Target, an NAD(P)H-dependent oxidoreductase: MHALIVVAHHHPRSLTHALAAHIAEGVVRAGHSAETTDLAAEGFEPRFGLADHAVHRGQASPPADVLAEQARIDRADTLVLVYPIYWWSMPALLKGWIDRVFSNGWAFDYSIGGDLRKKLQRLRVVLVGVGGADADTFERHGYAGAMRTQIDHGIFDYCGARVVRSELLLESESADPAAHLEQARRIGAELFASARRPMPA

Starting design, an 83-residue minibinder: MKNPFPSKEQRENGARIGKQFLKMGNKQEQLKKLSGSQLLDLYLAAEVAGKAKEFEKALAKDPKVLKRFLKEAKKYEKAQKKR

A model of the two together, with the target as the first chain:
């Protein structure tokens, strides 16, 4: 099995990067392969432009940078997104990557007068959000539920992909980072566990 | 790094992407904007479509693009040998 791990943090030595590395380690130690994409280090352009709009309207093929990202995802069995929680959501870099990459003609087909066709039924998704706030703050304001609606359902279920794990690693500035790093390694180790279970004797 | 498209469905999807890129009228402008990793991703898609030589011709037209690609391709080959 193969995991694509996408990291969306501006600082190359961030906790977000360390978590992604520990997820990758867990995947490899479990006998699978992992590939990491660092959106900031690659200078991925998050701004949705006229070329992307033409793709949305079904009038053009995606730009080459989008095609390259789609090829990375098409190689993977599981997409793992690792990101800081900014304003109770994804950071602009990651959201812009989604806006441009999960396009009409690849993630779904939409035609005039036709039904929407979901195209990502093969893809599993794991979400790993990192935030400084505590669980009580998220619960009091319903932020976790809002994120599940907008991201898990509104992006991935809409395209036919399955969010199999959605983790919020909270209190990131006050908690011991070792605990979060160990949880990240466990996420990686468990990423394909059910897919590799032997048949009952 | 292992077989970039292990299933039949993944190979068909990869081949479609490779063909989409190679049909672009502005391939050279687009290649200049890609990271080495993105160049490798498109090369692997073109390869599964049976069009690796056509992609190589596009790379050869720009020495800076080719250099970025070759650096990443070397890393990929090392990873394949360790499997």
């Amino acid at each position: 099995m193969h995991a694509l791990i996408v990291v969306a943090h501006h600082h190359p030595r961030s906790l977000t990067h360390a978590l992604a590395a520990h997820i990758a380690e867990g995947v490899v130690r479990a006998g699978h392969s992992a590939e990491t994409t660092d959106l900031a280090a690659e200078g991925f352009e998050p701004r949705f432009g006229l070329a992307d709009h033409a793709v949305h309207r079904g009038q053009a093929s995606p730009p080459a940078d989008v095609l390259a990202e789609q090829a990375r995802i098409d190689r993977a069995d599981t997409l793992v997104l690792v990101y800081p929680i900014y304003w109770w959501s994804m950071p602009a870099l990651l959201k812009g990557w989604i806006d441009r990459v999960f396009s009409n003609g690849w993630a779904f087909d939409y035609s005039i007068g036709g039904d929407l066709r979901k195209k990502l039924q093969r893809l599993r998704v794991v979400l790993v959000g990192v935030g400084g706030a505590d669980a009580d703050t998220f619960e009091r304001h319903g932020y976790a539920g809002a994120m599940r609606t907008q991201i898990d359902h509104g992006i991935f279920d809409y395209c036919g992909a399955r969010v199999v794990r959605s983790e919020l690693l909270l209190e990131s500035e006050s908690a011991d980072p070792a605990a979060h790093l160990e949880q990240a390694r466990r996420i990686g180790a468990e990423l394909f566990a059910s897919a590799r279970r032997p048949m009952p004797a | 790094m292992k077989n970039p498209f292990p299933s039949k469905e993944q190979r068909e999807n990869g081949a479609r992407i490779g063909k989409q890129f190679l049909k672009m009228g502005n391939k050279q402008e687009q290649l200049k904007k890609l990271s080495g990793s993105q160049l490798l991703d498109l090369y692997l898609a073109a390869e599964v479509a049976g069009k690796a030589k056509e992609f190589e011709k596009a790379l050869a037209k720009d020495p800076k693009v080719l250099k970025r690609f070759l650096k990443e391709a070397k890393k990929y080959e090392k990873a394949q040998k360790k499997r």

The site centred on a target helix, with a nonpolar patch at A64, L67, A68 and A71 beside charged E69, R72, D74 and R75. The binder covered it with helices 1 to 3 and nearby loops. All structures and outcomes here were computed, not measured, so experiments might show different effects on binding.

## Candidate 1

F5P + Q10S ranked far worse than the starting design, the first incumbent. Binder loop residue F5 had rested against target D74 and R75, while Q10 in helix 1 hydrogen-bonded to their backbone. Proline and serine only grazed this region, and binder P4 lost target R75. Either side chain may have been too short.

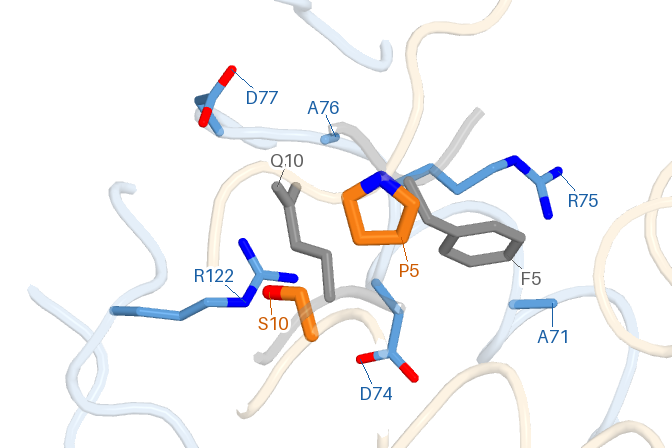
F5P + Q10S near target D74, R75 and R122, with old side chains gray, new ones orange and target residues blue. These views use one predicted model apiece and draw its polar contacts as dashes; only those that persist from model to model count as bonds in the text.

## Candidate 2

R16Q + L34Y came out far behind in the prediction. In binder helix 1, R16 had sat near the like charge of target K119, and loop residue L34 had lain against target A64 and D65. The candidate could not be placed reliably, leaving the cause unresolved.

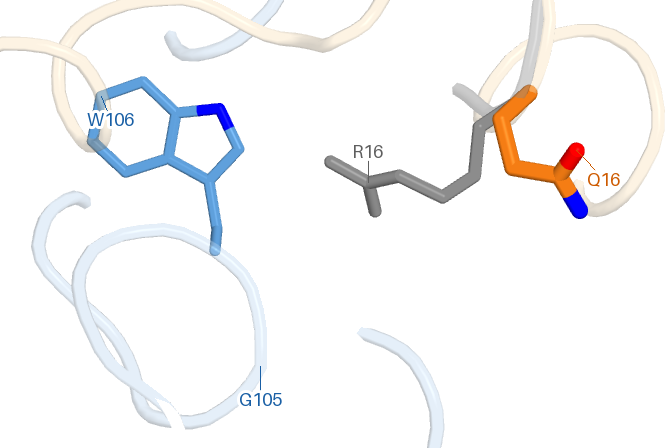
R16Q overlaid on the earlier pose, near target G105 and W106.

## Candidate 3

With N13D + F21Y, the design was predicted to bind much worse. Binder N13 and F21, both in helix 1, had touched target D74 and A64 respectively. No dependable pose emerged. Aspartate may have repelled D74, or tyrosine's hydroxyl may have suited the nonpolar patch poorly.

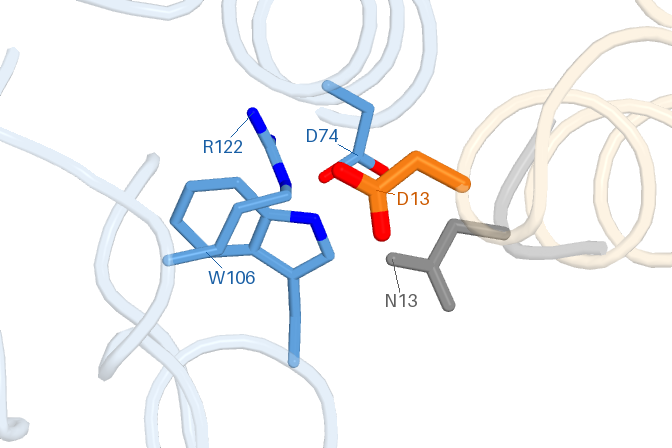
N13D overlaid on the earlier pose, near target D74, W106 and R122.

## Candidate 4

P4F + D41S ranked far better and became the incumbent. In binder helix 3, D41 had formed salt bridges with target R72 and R75, but lay close to target E35. Serine fitted against target A68 and hydrogen-bonded to R75, plausibly easing the repulsion between acids. Binder S35 also gained a hydrogen bond to target E42.

In the binder's opening loop, F4 only brushed R75, where proline had packed. Neither replacement could be credited separately.

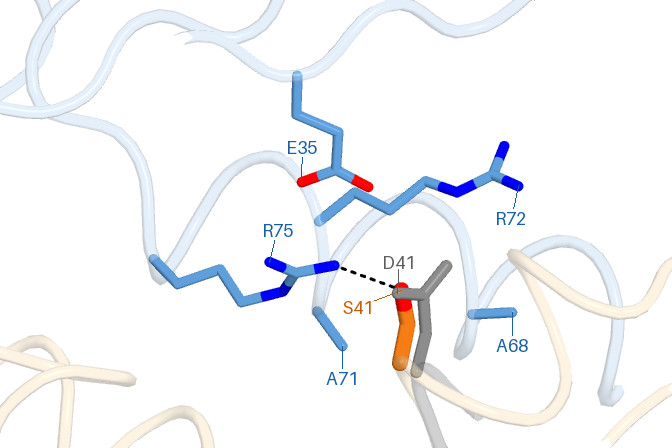
D41S among target E35, A68, R72 and R75.

## Candidate 5

L42F was far inferior by the score. The leucine in binder helix 3 had nestled against target L67 and A68, and phenylalanine gave no trustworthy pose. Both are hydrophobic, so the ring's bulk or shape was the likely problem.

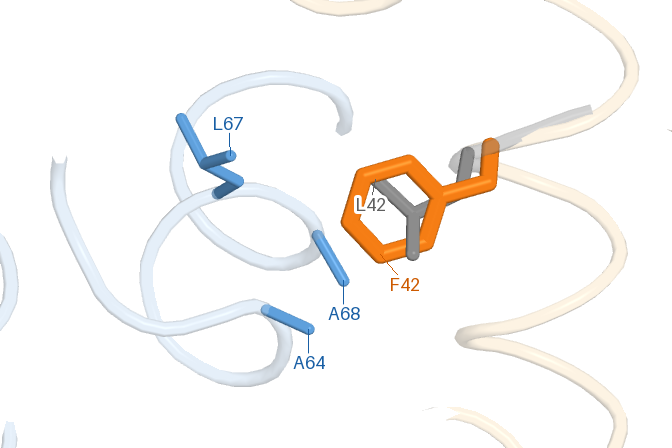
L42F beside target A64, L67 and A68.

## Candidate 6

Q38E was expected to hurt greatly. Binder Q38, in helix 3, had contacted target A68 and hydrogen-bonded to E69. The new pose was uncertain, but glutamate would remove the amide hydrogen-bond donor and probably set a negative charge against E69.

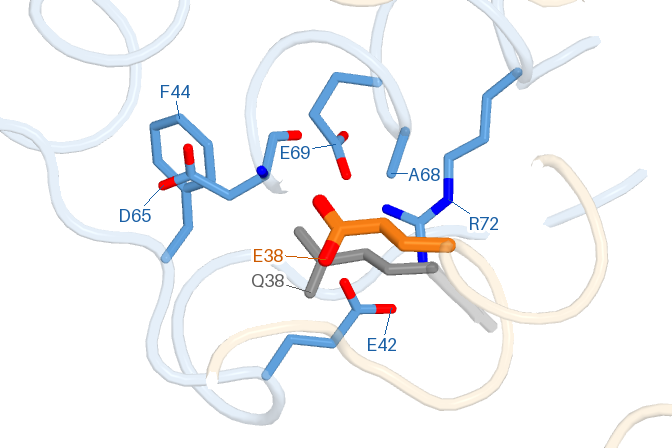
Q38E overlaid on the earlier pose, near target A68, E69 and R72.

## Candidate 7

The prediction put I17Y + S37R far behind. Binder I17, in helix 1, had covered target L67, Q70 and A71, and S37, in helix 3, had hydrogen-bonded to target R72. Without a reliable pose, crowding by tyrosine and repulsion between arginines remained only possibilities.

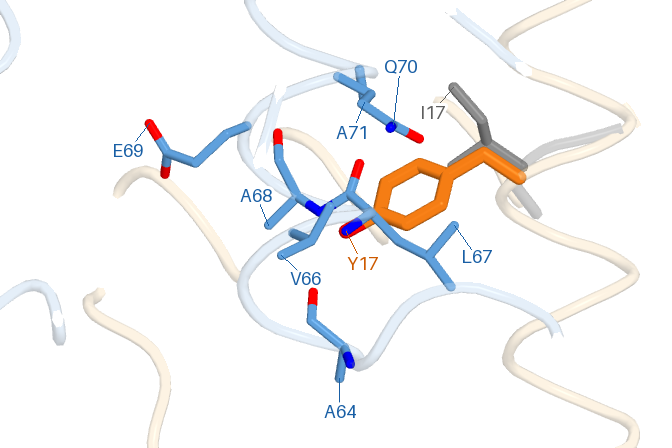
I17Y overlaid on the earlier pose, near target L67, Q70 and A71.

## Candidate 8

F21L + R83N ranked much worse. Binder F21 had leaned on target A64, and the binder's terminal R83 on target S33. Shorter side chains might have weakened either contact, but the modelled complex was too uncertain to tell.

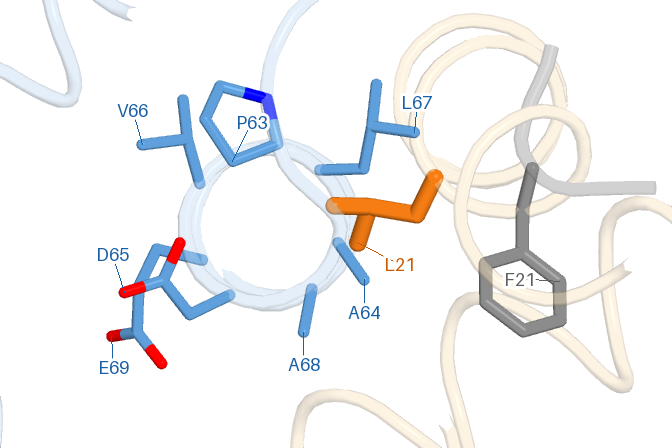
F21L overlaid on the earlier pose, near target P63, A64 and L67.

## Candidate 9

S35E + S41D was predicted to bind far worse. The glutamate in the binder loop still touched target E42 but lost serine's hydrogen bond, although binder S37 gained one there. Binder D41 recovered its salt bridges to target R72 and R75, again near target E35, while binder L44 lost R75. Each replacement brought two acids together, a plausible cost.

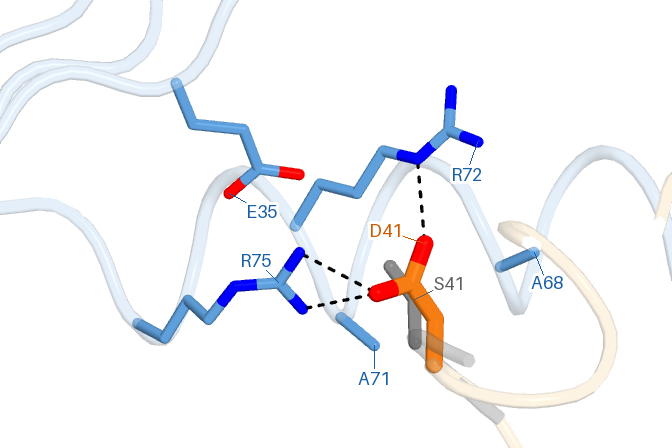
S41D beside target E35, R72 and R75.

## Candidate 10

By the score, I17E was greatly inferior. Binder I17 had packed against target L67, Q70 and A71, and glutamate yielded no credible placement. Burying a charge on this largely nonpolar surface was probably unfavorable.

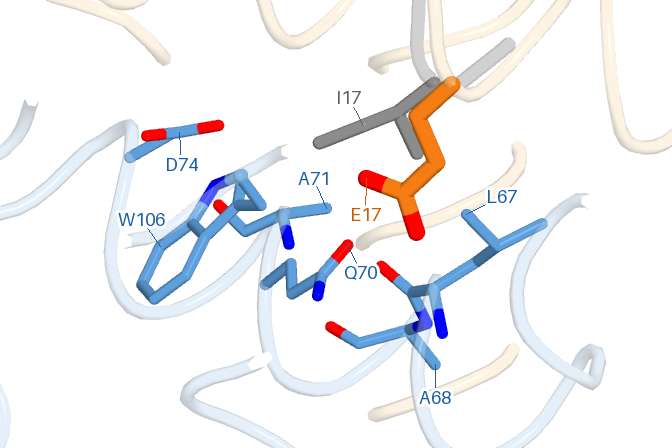
I17E overlaid on the earlier pose, near target L67, Q70 and A71.

## Candidate 11

R16M came out far behind in the prediction. Binder R16 had only skimmed target G105 and W106, and methionine held no lasting contact. Binder N13 also lost its packing against target D74, and binder M24 against target P63. Arginine's own slight contacts did not explain so large an effect.

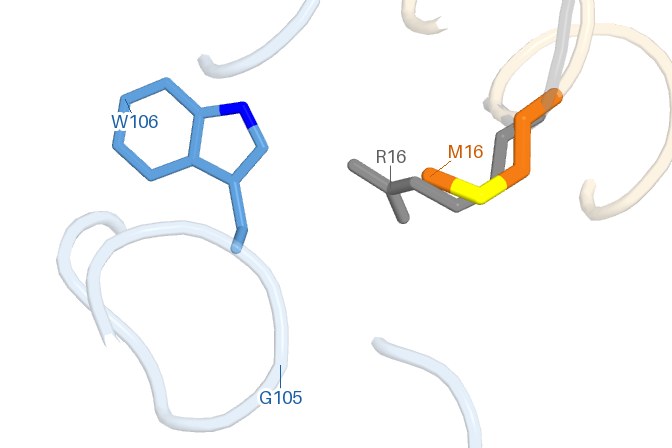
R16M near target G105 and W106.

## Candidate 12

N13R was predicted to bind better and was carried forward. Binder N13 had touched and hydrogen-bonded to target D74. Arginine made a salt bridge with that acid, lay against it and target W106, and hydrogen-bonded to the backbone of target W106 and K119. Its positive charge and longer reach apparently let it engage both the helix and neighboring loops.

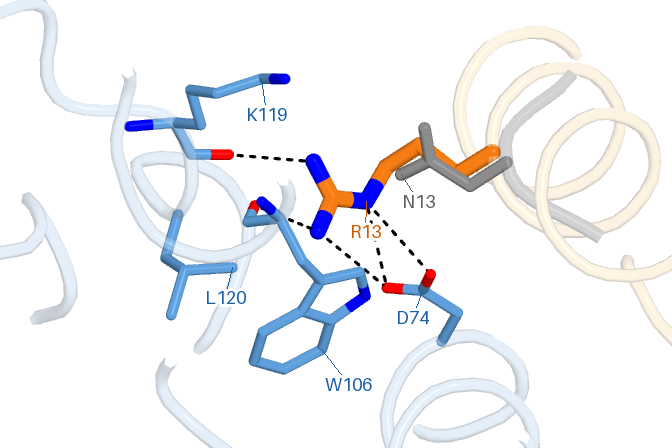
N13R among target D74, W106 and K119.

## Candidate 13

F5V ranked worse than the new incumbent. Binder F5 had covered target D74 and R75, whereas valine found no steady partner. Binder Q10 lost hydrogen bonds to the backbone of target D74 and A76. Binder R13 traded its backbone bond from target W106 to D74 and approached positively charged R122, while binder F4 gained target H2. The ring at position 5 seemed to help hold its neighbors in place.

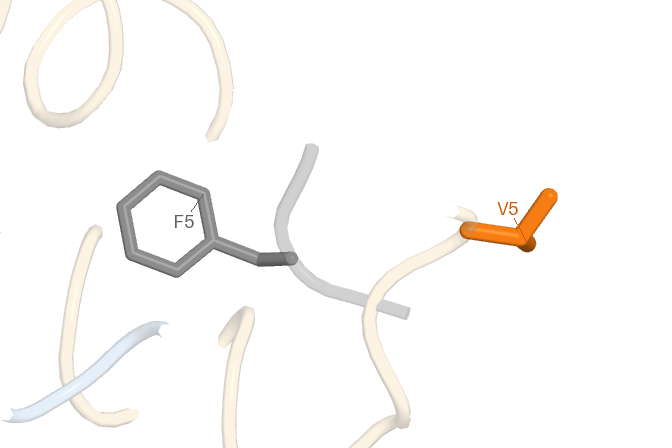
F5V with the old binder overlaid on the new pose and no target residue close enough to draw.

## Candidate 14

Q20W + S41E was expected to hurt substantially. In binder helix 1, Q20 had met target S61 and L67. Binder S41 had hydrogen-bonded to target R75 and the backbone of A68 and R72. No pose was convincing. Either larger side chain could have crowded the interface, and glutamate may have repelled target E35.

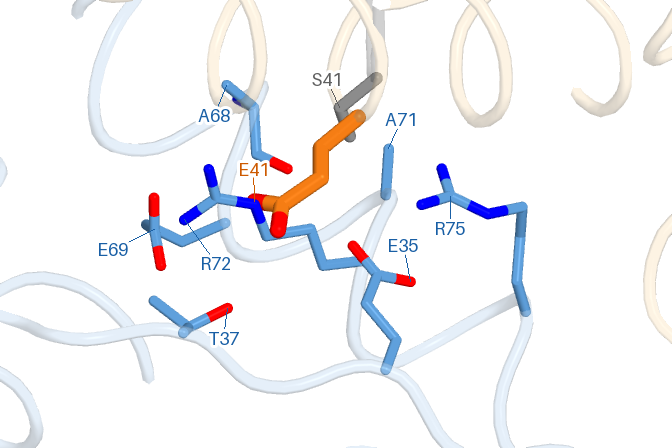
S41E overlaid on the earlier pose, near target E35, A68, R72 and R75.

## Candidate 15

S41D + R83L was inferior by the score. Binder D41 exchanged serine's hydrogen bonds for salt bridges to target R72 and R75, close to target E35. Binder L83 lost a faint contact with target S33. Hydrogen bonds from binder Q10 to target A76 and binder S35 to target E42 also disappeared. This again suggested that serine suited position 41 better than an acid, without isolating the effect.

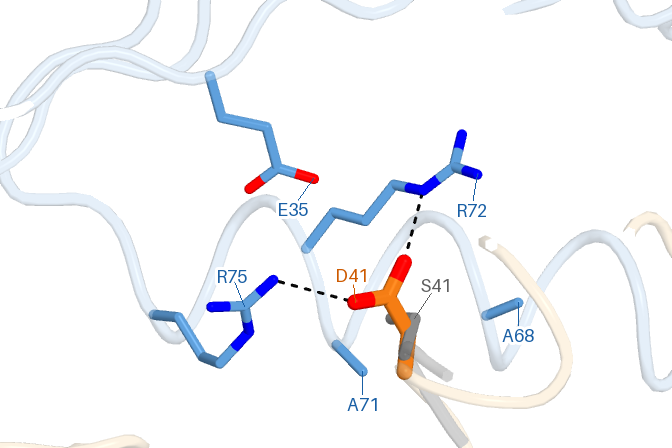
S41D near target E35, A68, R72 and R75.

## Candidate 16

Q20H + Q30M ranked far worse. Binder Q20 had touched target S61 and L67, and Q30, in helix 2, had hydrogen-bonded to the backbone of target A64. Methionine's side chain cannot donate that bond, but with no reliable pose, neither replacement could be singled out.

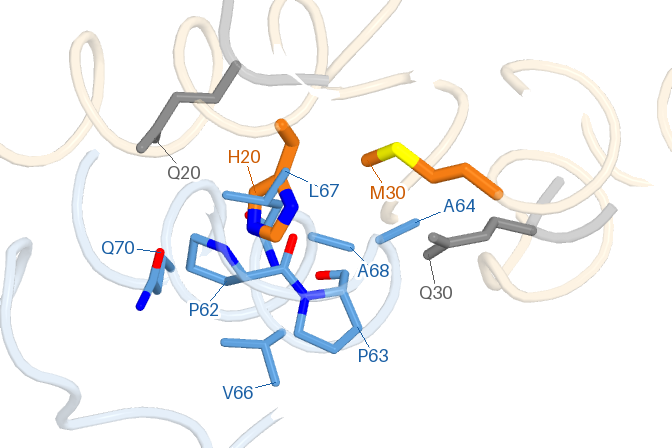
Q20H + Q30M overlaid on the earlier pose, near target P63, A64 and L67.

## Candidate 17

For R13Q + I17F, predicted binding was much worse. Binder Q13 still touched target D74 but lacked arginine's salt bridge and backbone bonds. Binder F17 kept isoleucine's partners and added target D74 and W106. Meanwhile, binder F5, E9 and Q10 lost contacts with target D74, R122 and A76 respectively. The ring's wider coverage apparently did not offset these losses, and may have contributed to them.

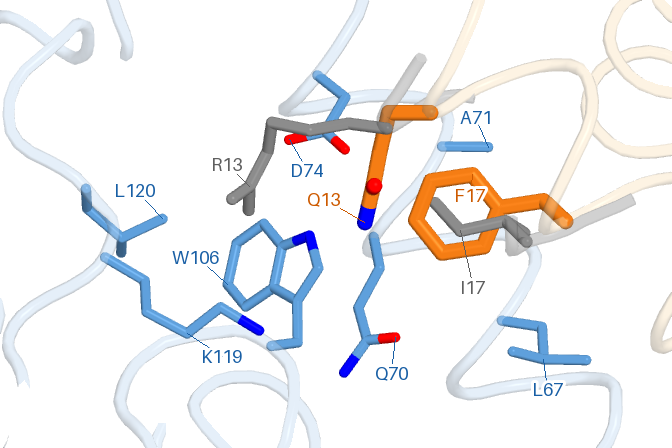
R13Q + I17F among target L67, A71, D74, W106 and K119.

## Candidate 18

P6K + A58V came out ahead in the prediction and was kept. Binder loop residue P6 had grazed target R75, while lysine made no persistent contact. Position 58, in binder helix 4, made none before or after. Binder F4 now settled against target H2, S33 and R75, though binder Q10 lost its bond to target A76. The benefit was presumably indirect, perhaps through a freer loop or altered internal packing.

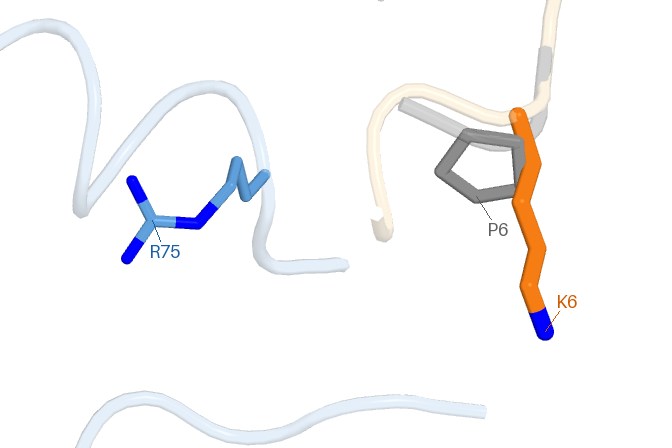
P6K near target R75.

## The final design

Candidate 18 was the best overall. It carried P4F + P6K + N13R + D41S + A58V, ranked far better than the start and had a confidently predicted interface.

Final sequence: MKNFFKSKEQRERGARIGKQFLKMGNKQEQLKKLSGSQLLSLYLAAEVAGKAKEFEKVLAKDPKVLKRFLKEAKKYEKAQKKR

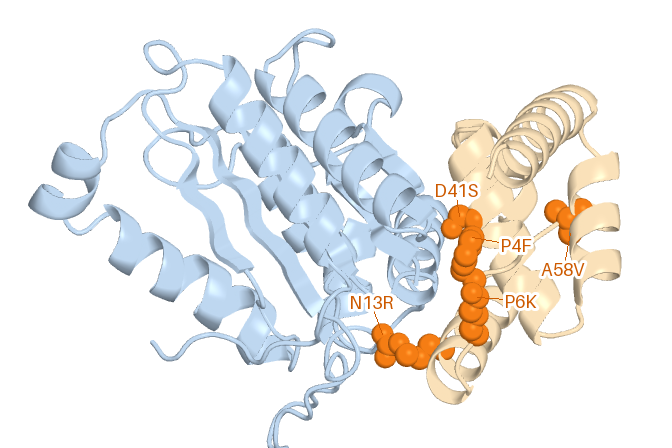
The final complex, with the target pale blue, the binder pale orange and side chains that differ from the start as orange spheres.

At the target's nonpolar patch, the predictions favored branched aliphatic side chains at binder I17 and L42. Around target D74 and R75, they favored a long, positive arginine at binder position 13 and phenylalanine over valine at 5. They also preferred neutral binder Q38 facing target E69, and arginine over methionine at binder position 16, for unclear reasons.

Evidence from paired replacements was less direct. It supported a small, neutral hydrogen-bonding serine at binder position 41, and was consistent with keeping binder Q10, Q20, Q30, S35 and S37 for hydrogen bonds and F21 and L34 for packing.

The predictions argued against a charge at binder position 17, a bulky ring at 42, and binder acids near target E35, E42, E69 or D74, even where, as at position 41, the acid also formed salt bridges.